# Nanobody designs against a putative plasmid maintenance system killer protein from Advenella mimigardefordensis

Target sequence: MIKSFIHKGLKKFFETGSTAGISAVHAKKLSRMLAVLDELSDIAELNGLWNCHQLIGDRFAQWSLTVSGNWRITFEFENSNVFLVNYEDYH

Starting nanobody, numbered sequentially like the target rather than by an antibody scheme: EVQLVESGGGLVQPGGSLRLSCAASGRADDIRTKGWYRQAPGKGRELVAGIAGRNGRVGYADSVKGRFTISRDNAKNTLYLQMNSLRPEDTAVYYCAFIGIGEKSDHYEYYTYWGQGTLVTVSS

Here is the predicted structure of the unmutated complex.
């Protein structure tokens, strides 16, 4: 279950379906990704999906999913809950 | 607000061991990650080891994996780094860092507390 967000626009999209704060091109994929994250019970369920991997360095507590190009969903996972969901452009 | 104080640095011969301590004091809500970083002369600061979440998931830089061990004592609010099989390239100032989150009105933001550092020198 998703418990919290870093990204305001993604939170609004999750709660209301409004695309005002996200890329409209990503909307269908983001909706699918958020639905999977909201029902996630074990991080291993994401193995092989959207290049799911744990980040390194000062972000090693976070997981990453590829949206498109350089765009990522990042989050923390603990006890079947998803925290601090962010939507960010990597460089 | 959290204050971090590192200790346990010093001069050691190659192959030796040191144990670093990071004593934390003050008030901090919602610390997500605790870690050890290092900065060698002329280099950028890099993560050495980190521990995250209530489960205590650990991560290590490839260069220290198998030689360094991070641990914590929550009762003493202290973070440790056991450094074994030390090499000259491990010479650096070692920093303790705590990464927390702050709640804003409609979202969350990360912030980091840093210690002042403790010098480790590995030389024959």
């Amino acid at each position: 279950m998703i418990k919290s967000f870093i990204h305001k626009g993604l939170k609004k999209f999750f709660e209301t379906g409004s695309t005002a704060g996200i890329s409209a091109v990503h909307a269908k994929k983001l909706s699918r990704m958020l639905a999977v994250l909201d029902e996630l019970s074990d991080i291993a369920e994401l193995n092989g999906l959207w290049n799911c991997h744990q980040l390194i360095g000062d972000r090693f507590a976070q997981w990453s999913l590829t949206v498109s190009g350089n765009w990522r969903i990042t989050f923390e996972f603990e006890n079947s809950n998803v925290f601090l969901v962010n939507y960010e452009d990597y460089h | 607000e959290v204050q971090l104080v590192e200790s346990g640095g010093g001069l050691v011969q190659p192959g030796g061991s040191l144990r670093l301590s990071c004593a934390a004091s003050g008030r901090a809500d919602d610390i997500r990650t605790k870690g050890w970083y290092r900065q060698a002369p002329g280099k950028g600061r890099e993560l050495v080891a980190g521990i995250a979440g209530r489960n205590g998931r650990v991560g290590y830089a490839d260069s220290v994996k198998g030689r360094f061990t991070i641990s914590r004592d929550n009762a003493k609010n202290t973070l440790y780094l056991q450094m074994n099989s030390l090499r000259p390239e491990d010479t650096a100032v070692y920093y303790c860092a705590f990464i927390g989150i702050g709640e804003k009105s409609d979202h969350y933001e990360y912030y980091t507390y840093w210690g002042q550092g403790t010098l480790v020198t590995v030389s024959s």

All structures and effects on binding described here were computed, and none was measured in a laboratory.

## Y110R

Y110R, in CDR3, left predicted binding about the same. Neither the starting nanobody nor this design had a reliable pose, so the exchange of an aromatic ring for a positive charge could not be traced to any contact. The start remained the reference, the best design so far.

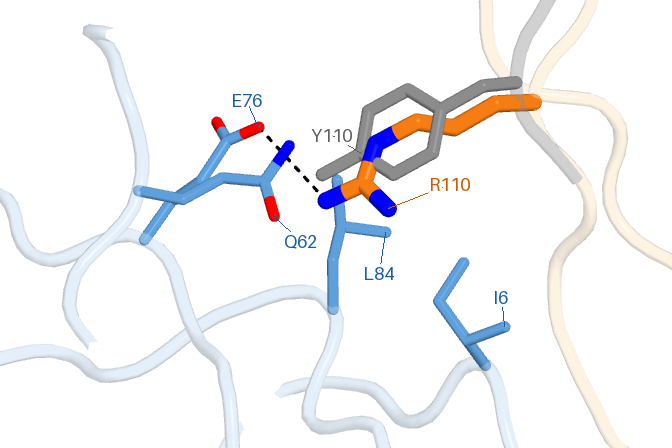
Y110R near target Ile6, Gln62, Glu76 and Leu84, with the old side chain in gray, the new one in orange and target residues in blue. In every panel, a dashed line is a polar contact in that particular model; only those that persist from model to model count as bonds in the text.

## G53P

The CDR2 swap G53P was predicted to impair binding and was dropped. Proline restricts a backbone that glycine leaves flexible, but with the pose still uncertain, no contact could explain the result.

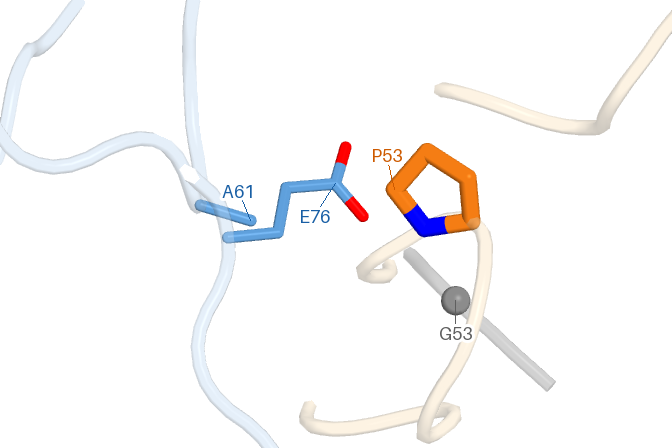
G53P near target Ala61 and Glu76, with the old binder laid onto the new pose.

## R57L + I99K

Together, R57L in CDR2 and I99K in CDR3 were expected to enhance affinity, and the pair became the reference. A credible pose now appeared. The nanobody's Lys99 formed a salt bridge with Asp58 in a target loop and hydrogen-bonded to its backbone, which isoleucine's side chain could not do. Binder Leu57 grazed target Gln54, Phe60 and Ala61. The charge pairing plausibly anchored the pose, although neither swap was tested alone.

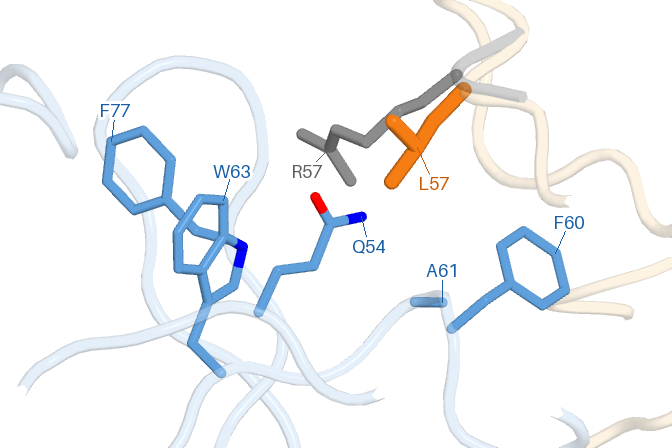
R57L with target Gln54, Phe60, Ala61, Trp63 and Phe77.

## L57I + G59K

This CDR2 pair, L57I + G59K, came out behind in the prediction. Binder Lys59 packed against target Phe60, which glycine had only brushed, while Ile57 kept just a faint contact with that ring. Target Asp58 lost both its hydrogen bond from binder Tyr37 and its salt bridge with Lys99. Those losses probably outweighed the added packing, and neither swap was kept.

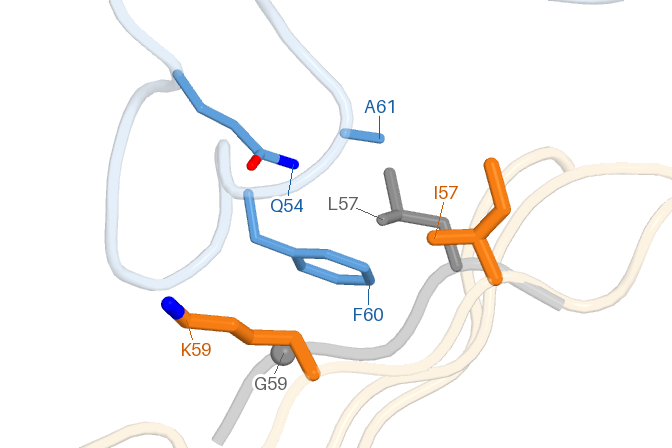
L57I + G59K with target Gln54, Phe60 and Ala61.

## R32H + I101L

Combining R32H in CDR1 with I101L in CDR3 was expected to reduce affinity. In the reference, binder Arg32 formed a salt bridge with Glu76 on a target strand, and both Arg32 and Ile101 rested against target Leu84. After the swaps, the pose became unreliable. Histidine, shorter and mostly neutral, may have failed to replace the bridge, but leucine's different branching could also have mattered. The reference stood.

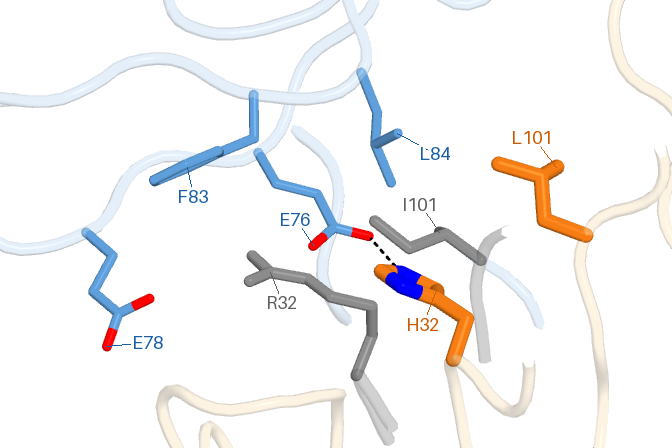
R32H + I101L with target Glu76, Glu78, Phe83 and Leu84.

## R54Y

Predicted affinity hardly moved with R54Y in CDR2. Binder Arg54 had made a backbone hydrogen bond to Glu78 on a target strand. Tyrosine packed against that glutamate instead, and binder Arg32 gained a salt bridge to it. The interactions seemed to balance, and Arg54 stayed.

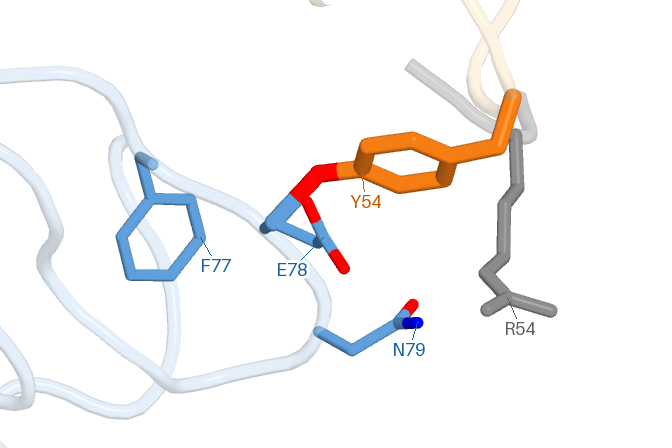
R54Y with target Phe77, Glu78 and Asn79.

## V58L

V58L, also in CDR2, was predicted to improve binding and was carried forward. The longer side chain added only a slight contact with target Gln54 to valine's slight one with Phe60. More changed nearby: binder Asn55 gained a backbone hydrogen bond to target Glu78 and a hydrogen bond to Asn79, while binder Leu57 settled against target Ala61. Leucine may therefore have helped by reseating the loop.

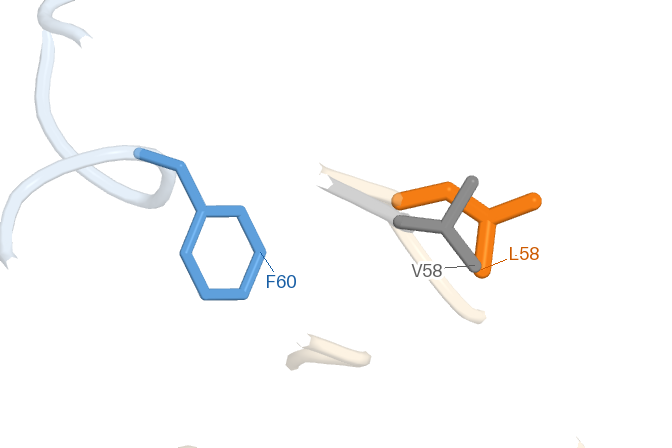
V58L beside target Phe60.

## A28I

With A28I in CDR1, the design came out roughly level in the prediction. Neither side chain made lasting contact with the target, so the added hydrophobic bulk apparently had nothing to bury against. Alanine was retained.

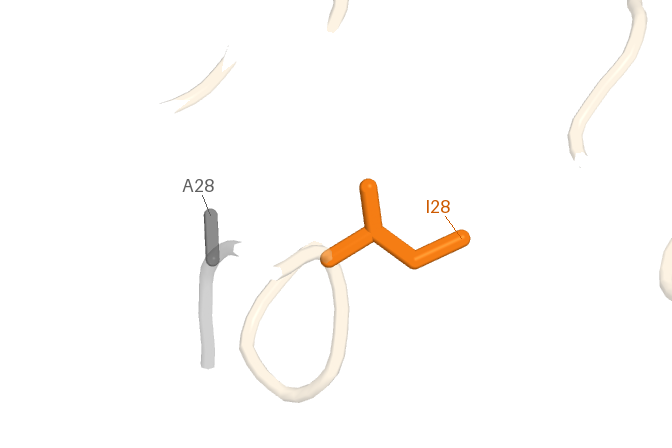
A28I, with no target residue close enough to be drawn.

## I101T

The CDR3 swap I101T came out ahead in the prediction and entered the reference. Threonine, smaller and more polar but still beta-branched, preserved isoleucine's packing on target Leu84. Binder Arg32 gained packing on target Phe83, while binder Asn55 stopped packing on target Glu78. The smaller residue may have given Arg32 room, though these contacts did not settle the cause.

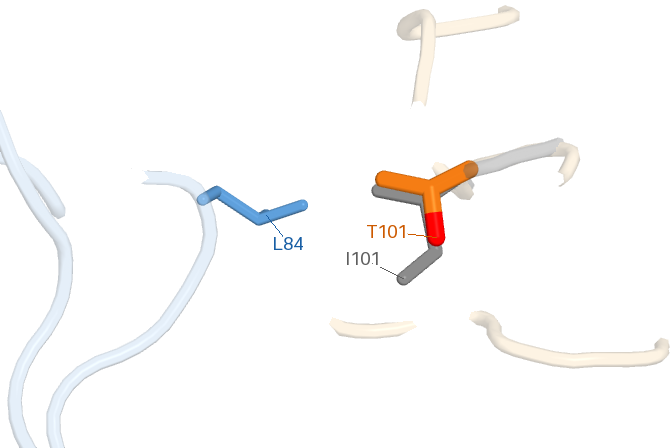
I101T beside target Leu84.

## G59A

G59A in CDR2 was expected to leave affinity essentially unchanged. The new methyl group firmed up glycine's marginal contact with target Phe60, and binder Asn55 again packed on target Glu78. As with the earlier Lys59 design, more contact with the ring brought no predicted advantage. Glycine stayed.

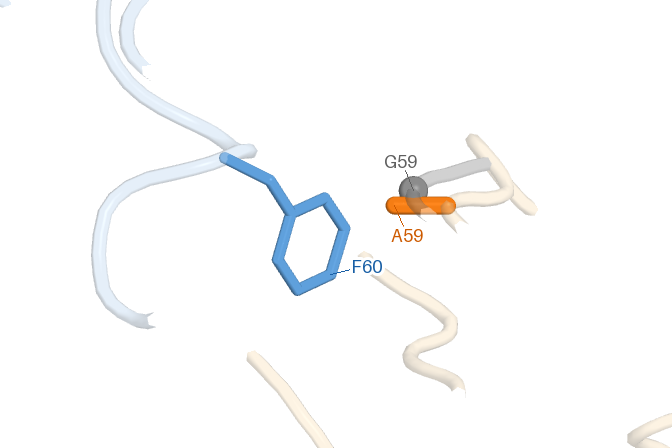
G59A beside target Phe60.

## L58M

The prediction barely distinguished L58M from the reference, which kept its CDR2 leucine. Flexible methionine still skimmed target Phe60 but no longer reached Gln54, and binder Asn55 lost its hydrogen bond to target Asn79. That bond therefore seemed dispensable.

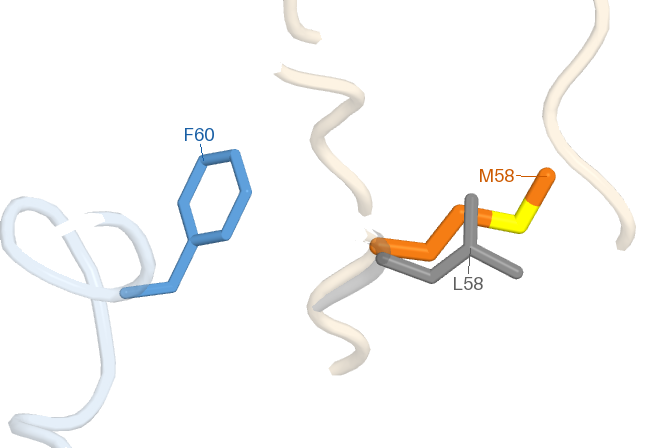
L58M beside target Phe60.

## G53V + N55T

Two CDR2 swaps, G53V + N55T, were together predicted to improve binding, and both were adopted. Binder Val53 had no persistent target contact, whereas glycine had grazed Glu78. Binder Thr55 packed against target Glu78 in place of asparagine's hydrogen bonds to Glu78 and Asn79. Binder Arg54 traded its backbone hydrogen bond for a salt bridge with Glu78, and binder Ala52 lost its packing on target Phe60. The new charge pair may have outweighed the losses, but neither swap could be credited separately.

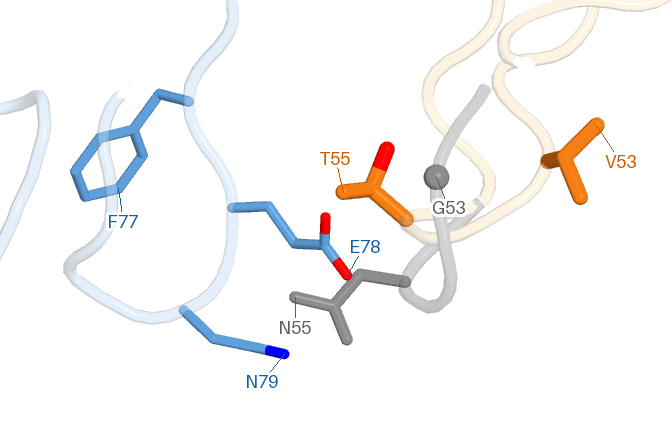
G53V + N55T with target Phe77, Glu78 and Asn79.

## S105P

S105P in CDR3 had little effect on predicted binding and was not kept. Serine had made no stable target contact, and proline only brushed Lys11 in a target helix. The loop appeared to tolerate the rigid residue without benefiting from it.

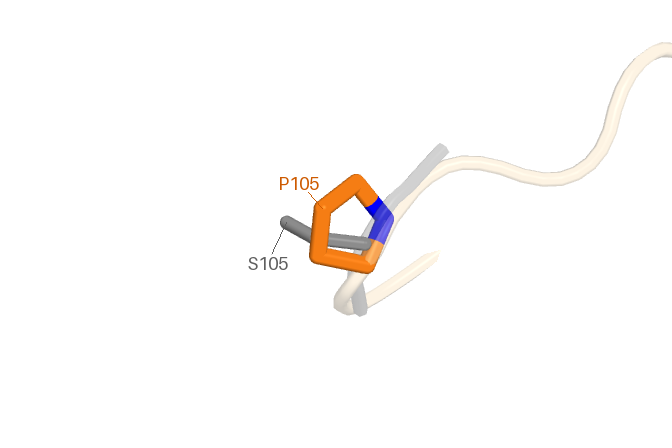
S105P, with no target residue close enough to be drawn.

## G102V

G102V was expected to enhance affinity and became part of the reference. Neither glycine nor valine at this CDR3 position contacted the target consistently, but binder Tyr110 gained packing against target Gln62. Valine allows fewer backbone conformations and may have acted indirectly, steadying the loop that presented the tyrosine.

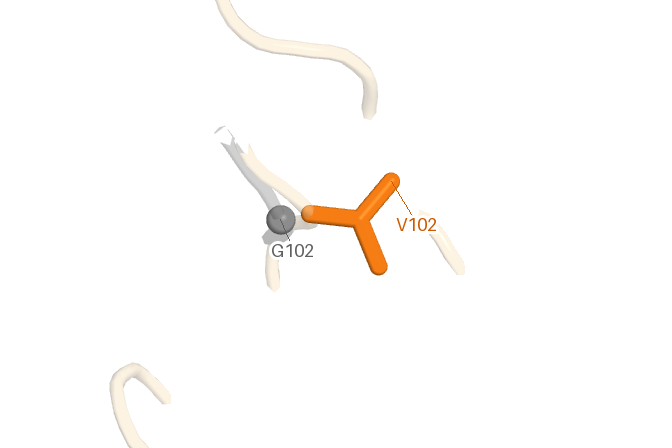
G102V, with no target residue close enough to be drawn.

## Y110Q

The CDR3 swap Y110Q fell far behind in the prediction and was discarded. Binder Tyr110 had packed against target Ile6, Gln62 and Leu84 and hydrogen-bonded to Gln62 and Glu76. Glutamine kept only the Ile6 contact, and binder His107 lost its own packing on Ile6. A broad ring with a polar tip evidently suited this mixed surface. Y110R had probably been neutral because the starting nanobody had no settled interface to lose.

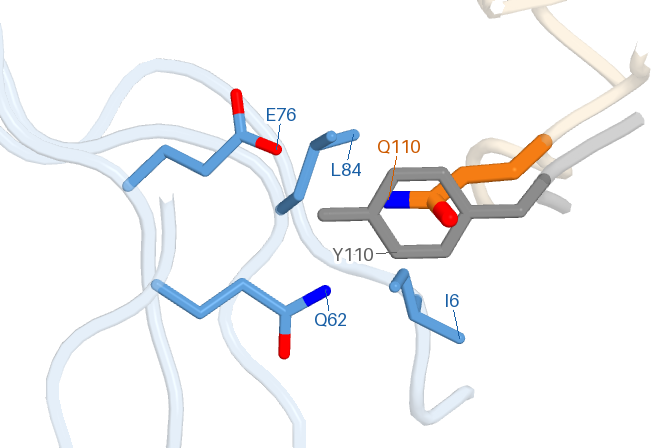
Y110Q with target Ile6, Gln62, Glu76 and Leu84.

## T55Y

Placing tyrosine in CDR2 through T55Y was predicted to impair binding, so threonine remained. Both residues packed against target Glu78, leaving the decline unexplained by contacts. The large ring may simply have fitted less comfortably.

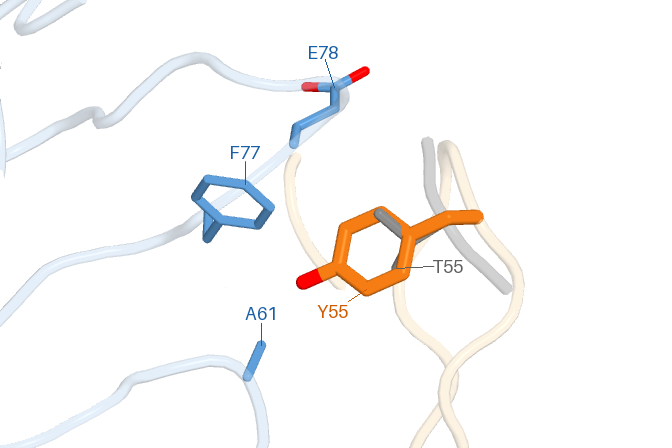
T55Y with target Ala61, Phe77 and Glu78.

## The overall best design

The best design carried G53V, N55T, R57L, V58L, I99K, I101T and G102V. It came out far ahead of the start in the prediction, with a confidently modelled interface.

Final sequence: EVQLVESGGGLVQPGGSLRLSCAASGRADDIRTKGWYRQAPGKGRELVAGIAVRTGLLGYADSVKGRFTISRDNAKNTLYLQMNSLRPEDTAVYYCAFKGTVEKSDHYEYYTYWGQGTLVTVSS

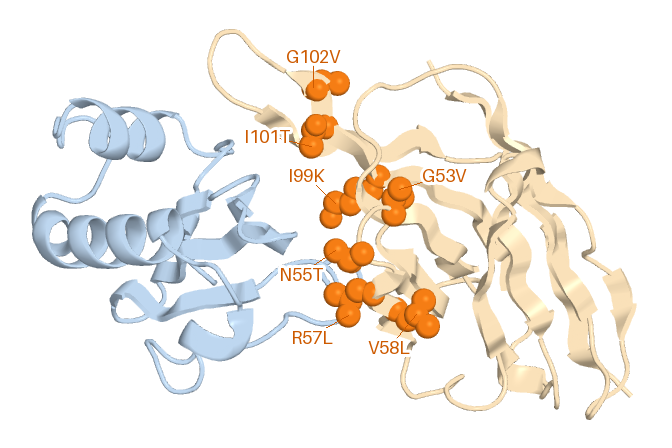
The whole final complex, with the target in pale blue, the binder in pale orange and the side chains that differ from the start as orange spheres.

## What the predictions favored for this target

The predictions favored positive side chains opposite the target's acids: binder Lys99 at Asp58, supported by a hydrogen bond from framework Tyr37, Arg32 at Glu76, and Arg54 at Glu78. Arg54 looked replaceable, although tyrosine was tried there before its salt bridge formed.

The clearest single preference was for binder Tyr110, whose ring and hydroxyl spanned target Ile6, Gln62, Glu76 and Leu84. Other CDR3 residues, never varied, extended this patch. Binder His107 packed on target Ile6 and Lys8, Tyr108 packed on Ser4 and Leu84 and paired backbones with Phe5, and Asp106 made a backbone hydrogen bond to Lys11.

Elsewhere, modest side chains were favored: binder Thr101 against target Leu84, Thr55 against Glu78 and Leu57 against Gln54, with binder Thr33 and Leu47 covering target Phe60. The nanobody's Leu58 and Val102 probably helped by shaping their loops.

The predictions argued against replacing binder Tyr110 with glutamine, placing tyrosine at 55 or proline at 53, and making paired swaps that disturbed the salt bridges to target Asp58 or Glu76. Extra packing on Phe60 from binder position 59 offered no predicted gain.